The target is a PadR-family transcription regulator, or one domain of it: MKIENTKAQMRKGVLEYCILSILRDEDAYVAEILDTLKDAKLLVVEGTIYPLLTRLKNAGLLSYRWEESTSGPPRKYYGLTETGKLFLKELSSTWDDLHNAVTKVTTKKTKQDE

The starting design is an 86-residue minibinder: SELKKRFEEIKKKYDGMSAEELAKALEELIDLIKDPEIRERYYEAIDYIYKESDPLTPEERERDIKGDFWDLMEFLEKALEKEENQ

Predicted starting complex, target first:
């Protein structure tokens, strides 16, 4: 029980970065964003994407348009705003720094690293 | 299957349903999810879709919410089918 909560908290900090990165390459439907995250084993429950998308949209980092569909109603098709693109550049640098820092702390020390 | 028939009925009625009617239909199906944490996440999704929309007109708001509910419906169908196969 507690381990699954801890796992979810660990992933939450990077999921927004991942969503922005997916949308950097091309605009996408919600289902396509979900498929990418699930294939990478980063998302367990599909419904949890909606709070993330809402937060990013309200922050001005994403926008969407309705795209016509040949089956079913029009679907939301998300993309990065200009602010989102700039924000992602900063996050990419921050991620590199974080990854290096966490690796340094969580890997066994050798004598020369002290 | 009975579950698949329920989803197809909603899809056929979609154009004539209000956002509120669609939400109620989805909530009845969400109640079938066995895992209570997954069920709660789907209820939260309904709430986020319904409360966080900001269309300019009532008609635009209705369309916006229903579109998100369609996506959620398809996710829900897959989630319930996955539970049936376990």
């Amino acid at each position: 029980m507690k381990i699954e909560n801890t796992k979810a908290q660990m992933r939450k900090g990077v999921l927004e970065y991942c969503i922005l990165s997916i949308l950097r390459d091309e605009d996408a439907y919600v289902a396509e964003i979900l498929d990418t995250l699930k294939d990478a084993k980063l998302l367990v429950v599909e419904g949890t994407i909606y709070p993330l998308l809402t937060r990013l949209k309200n922050a001005g980092l994403l926008s969407y348009r309705w795209e016509e569909s040949t089956s079913g109603p029009p679907r939301k098709y998300y993309g990065l705003t200009e602010t989102g693109k700039l924000f992602l550049k900063e996050l990419s640098s921050t991620w590199d720094d974080l990854h290096n820092a966490v690796t340094k702390v969580t890997t066994k020390k050798t004598k020369q690293d002290e | 299957s009975e579950l698949k028939k329920r989803f197809e009925e909603i899809k056929k009625k979609y154009d004539g349903m209000s956002a509120e009617e669609l939400a109620k239909a989805l909530e009845e199906l969400i109640d079938l999810i066995k895992d209570p944490e997954i069920r709660e996440r789907y209820y939260e999704a309904i709430d986020y879709i319904y409360k966080e929309s900001d269309p300019l007109t009532p008609e635009e708001r209705e369309r916006d919410i229903k579109g998100d509910f369609w996506d959620l419906m398809e996710f829900l169908e897959k989630a319930l089918e996955k539970e049936e196969n376990q």

The site centres on a mostly helical stretch of the target from Val45 to Asn58, which presents Glu46, Gly47, Tyr50, Pro51 and Thr54. Around it lie target Tyr29, a nonpolar patch of Val30, Ala31 and Leu34, strands bearing Tyr64, Trp66, Lys76 and Tyr78, and a loop containing Pro73. The binder meets this surface mainly with helices 3 and 4.

All structures and binding effects described here are computed, not measured. Each variant is made from and compared with the incumbent, the best design up to that point.

## Variant 1: W70M

W70M is predicted to weaken affinity for the target. In binder helix 4, Trp70 rests against target Gly72, Pro73 and Arg75, whereas methionine reaches only Pro73. The broad indole ring probably covers this loop better than a narrow, flexible chain can.

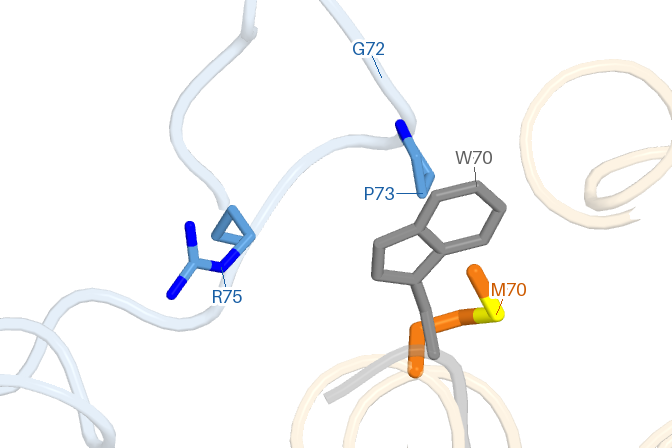
W70M is shown beside target Gly72, Pro73 and Arg75, with the old side chain gray, the new one orange and target residues blue. These views use one predicted model apiece and draw its polar contacts as dashes; the text follows the consensus of the predictions, so the two can differ.

## Variant 2: Y42R/E74Q

The Y42R/E74Q variant is expected to lose affinity. In the incumbent, Tyr42 of helix 3 touches target Val45 and hydrogen-bonds to target Glu46, while Glu74 of helix 4 forms a salt bridge with target Arg75. The variant cannot be placed reliably on the target, so its contacts are unknown, and neither substitution can be blamed alone.

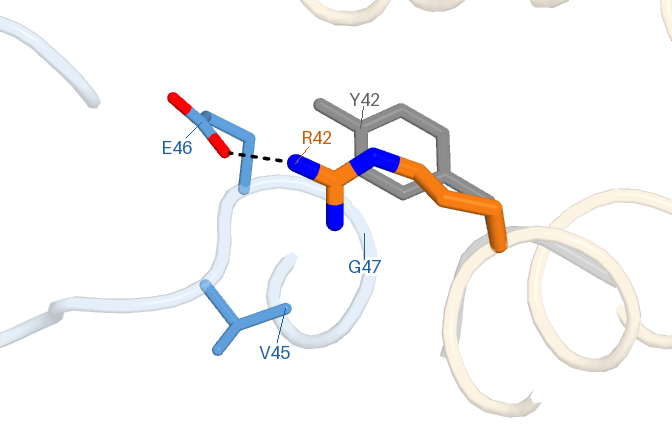
Y42R is shown with target Val45, Glu46 and Gly47.

## Variant 3: Y48M

Given Y48M, the variant is expected to roughly equal the incumbent in binding. Methionine at this helix 3 position lies against target Pro51 and Thr54 just as tyrosine does, suggesting that the contact needs no aromatic ring. The incumbent is retained.

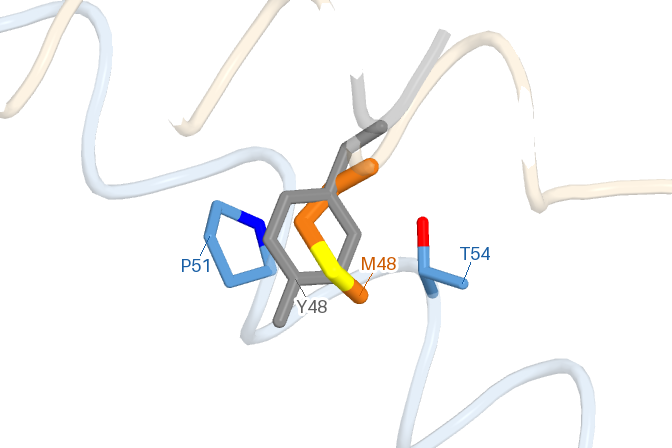
Y48M is shown with target Pro51 and Thr54.

## Variant 4: Y48E/E74W

For Y48E/E74W, predicted binding is lower. The pair puts a charge where binder Tyr48 meets target Pro51 and Thr54, and removes the carboxylate that pairs with target Arg75. Either could be costly, but the modelled complex is too uncertain to show what the new side chains do.

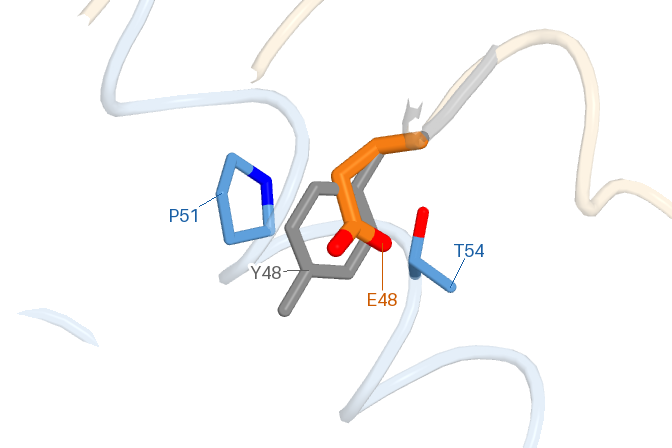
Y48E is shown near target Pro51 and Thr54, with the variant superimposed on the incumbent's pose.

## Variant 5: I38K/R41S

I38K/R41S gives a better predicted binder. Both positions lie in helix 3. Binder Ile38 touches target Val45, whereas Lys38 forms a salt bridge with target Glu46. Binder Arg41 lies against target Val45 and Thr48, whereas Ser41 meets Val45 and Gly47 and hydrogen-bonds to the Gly47 backbone.

Nearby, binder Glu37 gains contact with target Val45, binder Tyr42 shifts its packing from Val45 to Glu46, and binder Phe75 leaves Glu46. A complementary charge and a small hydroxyl beside exposed backbone are both plausible benefits, but their shares cannot be separated. This variant becomes the incumbent.

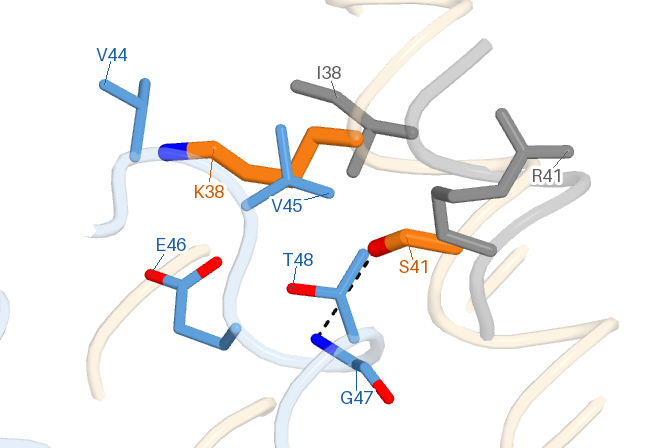
I38K/R41S is shown with target Val45, Glu46, Gly47 and Thr48.

## Variant 6: D68Y

The computed verdict on D68Y is a severely impaired binder. Asp68 in binder helix 4 contacts target Tyr50 and forms a salt bridge with target Lys76. Tyrosine touches both residues but offers Lys76 only a hydrogen bond. The bond from binder Ser41 to target Gly47 also disappears. Losing the charge pair, perhaps along with the added bulk, is the likely cause.

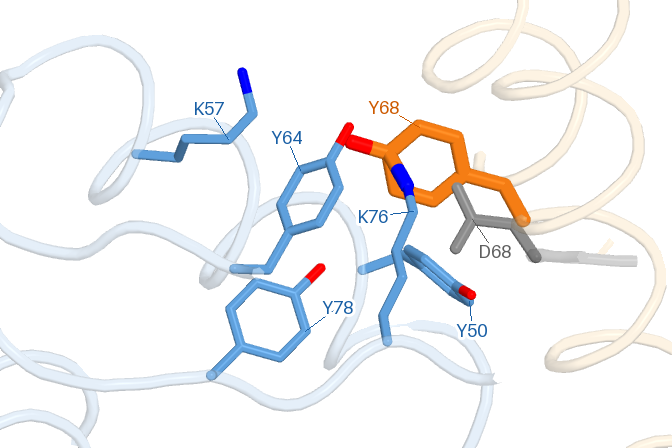
D68Y is shown with target Tyr50, Tyr64, Lys76 and Tyr78.

## Variant 7: Y42E

Y42E weakens the modelled affinity. Binder Tyr42 rests against target Glu46, so glutamate here brings two negative charges together. Their repulsion probably outweighs a new hydrogen bond to the target Gly47 backbone, especially as binder Ser41 loses its own bond to that residue.

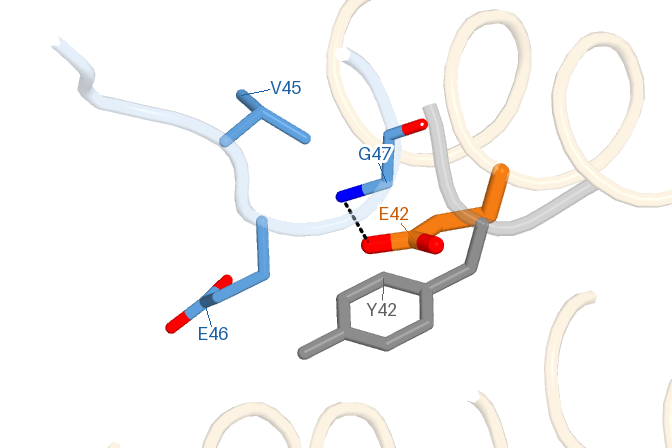
Y42E is shown with target Val45, Glu46 and Gly47.

## Variant 8: Y48F

The Y48F variant is predicted to keep about the same affinity. Phenylalanine preserves the contacts with target Pro51 and Thr54, so the tyrosine hydroxyl appears dispensable. Elsewhere, the backbone of binder Leu72 gains a hydrogen bond to target Tyr50, while binder Ser41 loses its bond to target Gly47. The substitution is not carried forward.

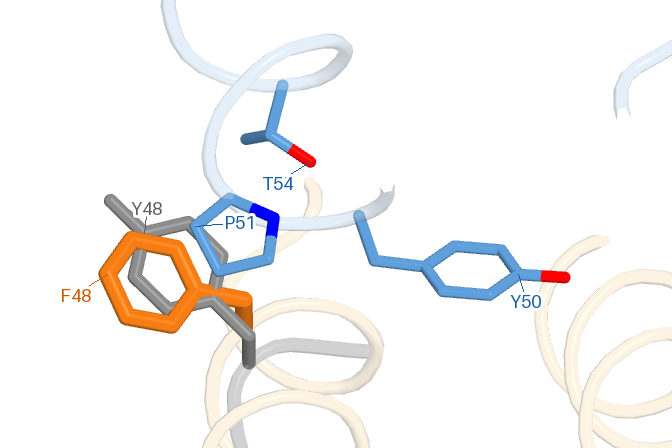
Y48F is shown with target Tyr50, Pro51 and Thr54.

## Variant 9: E74L/F75W

With E74L/F75W, the variant is expected to fall short of the incumbent. In binder helix 4, Leu74 only grazes target Arg75, and the salt bridge is gone. Binder Phe75 spans target Val30, Ala31, Leu34 and Tyr50, but the larger tryptophan retains only Ala31 and Leu34. The lost charge pair, a poorer ring fit or both may be responsible.

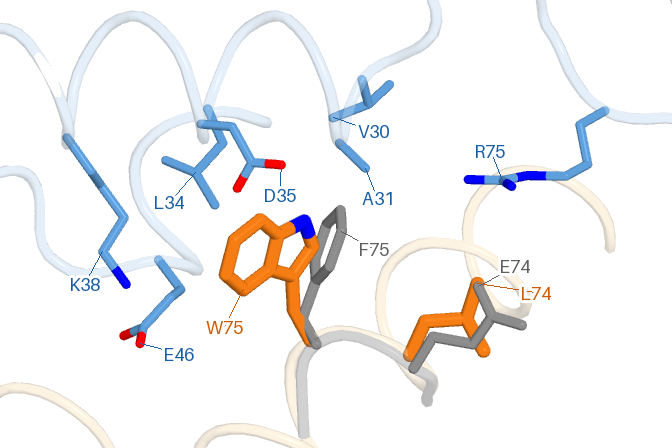
E74L/F75W is shown with target residues including Val30, Ala31, Leu34 and Arg75.

## Variant 10: Y14I

For Y14I, computed binding is lower. Tyr14 reaches from binder helix 1 to target Pro73, while isoleucine makes no consistent contact with the target. Aromatic rings sit favorably against proline, and the shorter, branched side chain probably cannot span the gap.

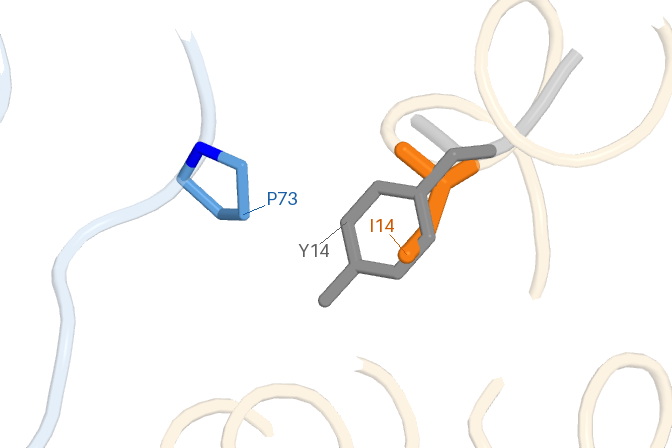
Y14I is shown with target Pro73.

## Variant 11: E52A/F75A

E52A/F75A brings essentially no change in predicted binding. Glu52, in the binder loop after helix 3, touches target Thr54 and hydrogen-bonds to target Asn58, and alanine scarcely reaches either. Binder Ala75 keeps only a glancing contact with target Leu34 in place of the phenyl ring's broad packing. These losses do not explain the neutral result, even allowing for small contact shifts elsewhere. The incumbent stands.

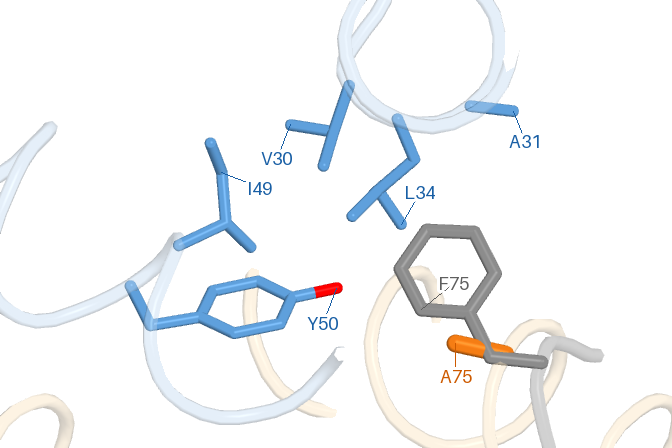
F75A is shown with target Val30, Ala31, Leu34 and Tyr50.

## Variant 12: Y48A

The predicted verdict on Y48A is a greatly improved binder. Tyrosine lies against target Pro51 and Thr54, whereas alanine meets Tyr50 and Pro51 and hydrogen-bonds to Thr54 through its backbone. The backbone of binder Lys51 gains a hydrogen bond to target Asn58, binder Tyr42 regains one to target Glu46, and binder Glu52 reaches target Lys57.

A small side chain probably lets helix 3 settle closer to the target helix. This would also explain why methionine and phenylalanine, both still bulky, make little difference. Y48A joins I38K/R41S in the incumbent.

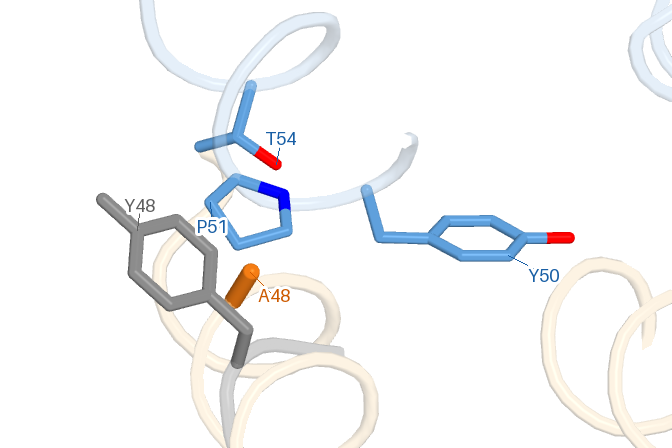
Y48A is shown with target Tyr50, Pro51 and Thr54.

## Variant 13: S53T

S53T leaves predicted affinity about as it is. At this binder loop position, serine and threonine both make backbone and side-chain hydrogen bonds to target Asn58. Threonine adds some packing there to no evident benefit, and Ser53 stays.

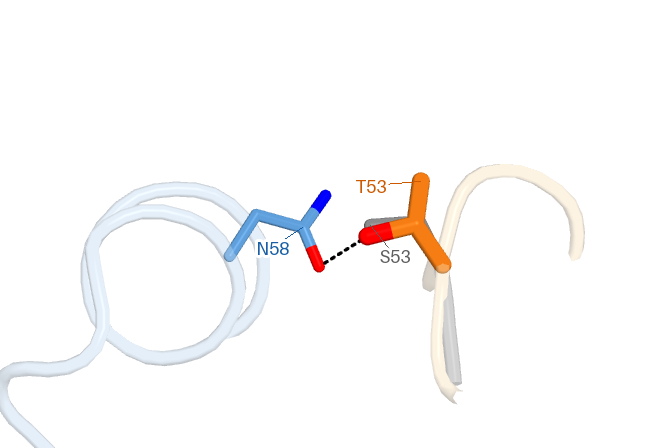
S53T is shown with target Asn58.

## Variant 14: S41D/S53E

The S41D/S53E variant is predicted to lose affinity. Binder Asp41 touches target Thr48, giving up serine's contact with Val45 and its bond to Gly47. Binder Glu53 keeps the backbone hydrogen bond to target Asn58 but loses the side-chain one. The salt bridge from binder Lys38 to target Glu46 also breaks. An acid near Glu46 may be unfavorable, although neither substitution is tested alone.

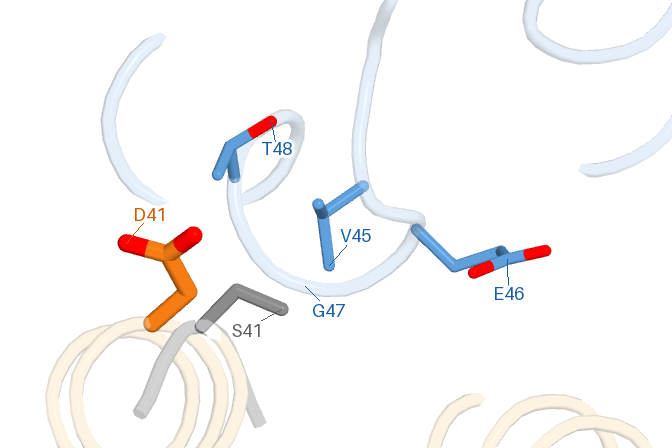
S41D is shown with target Val45, Glu46, Gly47 and Thr48.

## Variant 15: D71T

Given D71T, the variant is expected to surpass the incumbent in binding. Asp71 in binder helix 4 forms a salt bridge with target Arg75, while threonine merely brushes target Tyr29 and Tyr50. Binder Lys38, Asp64 and Glu74 also lose their salt bridges, to target Glu46, Lys76 and Arg75 respectively.

In exchange, binder Glu52 gains contact with target Tyr64 and a hydrogen bond to target Tyr78, and the backbone of binder Ser53 bonds to target Lys57. The local contacts do not account for the gain, which may come from a shift that seats the binder loop better. D71T is carried forward.

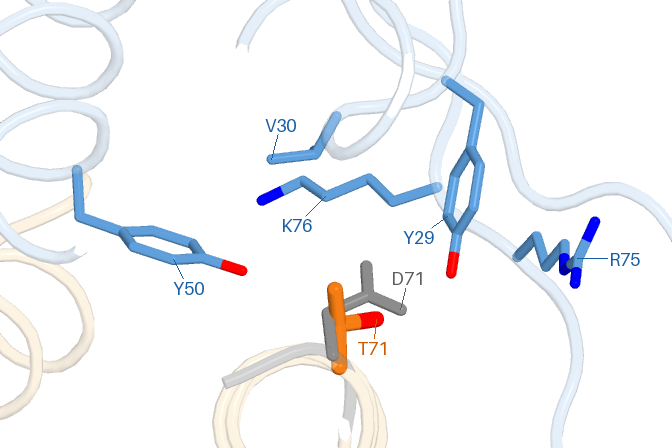
D71T is shown with target Tyr29, Tyr50, Arg75 and Lys76.

## Variant 16: F75Q

For F75Q, modelled binding is lower. Binder Phe75 covers target Val30, Ala31, Leu34 and Tyr50, while glutamine contacts only Leu34. Because alanine is tolerated here alongside E52A in an earlier incumbent, lost packing may not be the whole reason. Placing a polar amide against a nonpolar patch may carry its own cost.

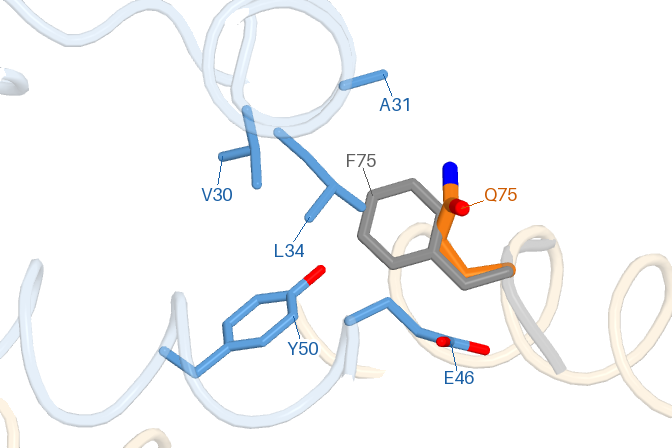
F75Q is shown with target Val30, Ala31, Leu34 and Tyr50.

## The best design and the target's preferences

The best design carries I38K/R41S/Y48A/D71T and is predicted to bind far better than the starting design, with a confidently modelled interface.

Its sequence is: SELKKRFEEIKKKYDGMSAEELAKALEELIDLIKDPEKRESYYEAIDAIYKESDPLTPEERERDIKGDFWTLMEFLEKALEKEENQ

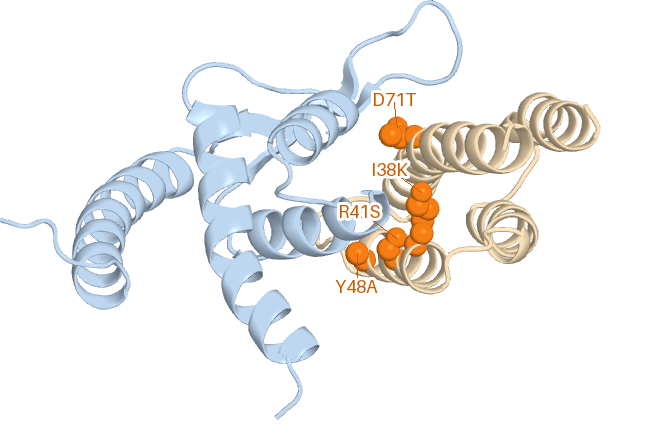
The final complex is shown with the target pale blue, the binder pale orange and the side chains of I38K/R41S/Y48A/D71T as orange spheres.

Along binder helix 3, the predictions favor small side chains facing the target helix. Ala48 against target Tyr50 and Pro51 is the clearest case, with binder Ala45 and Ile49 also meeting Tyr50. Around target Val45, Glu46 and Gly47, they favor binder Lys38 and Ser41, tested only as a pair, together with Tyr42. In the final model, the following binder loop, Glu52 to Asp54, adds polar contacts to target Lys57, Asn58, Tyr64, Lys76 and Tyr78, and serine and threonine appear interchangeable at binder position 53.

Elsewhere, the predictions favor binder Asp68 opposite target Lys76, and the aromatic binder residues Tyr14 and Trp70 at target Pro73. Binder Phe75 suits the nonpolar patch around target Leu34, though its ring may not be essential. Threonine is preferred to aspartate at binder position 71, so not every salt bridge is worth keeping. Binder Glu74, which ends up hydrogen-bonded to target Tyr29, is never changed alone, and its importance remains open.

The predictions argue against bulk at binder position 48, an acid at 42, tyrosine in place of the acid at 68, smaller nonaromatic residues at 14 and 70, and a polar amide at 75.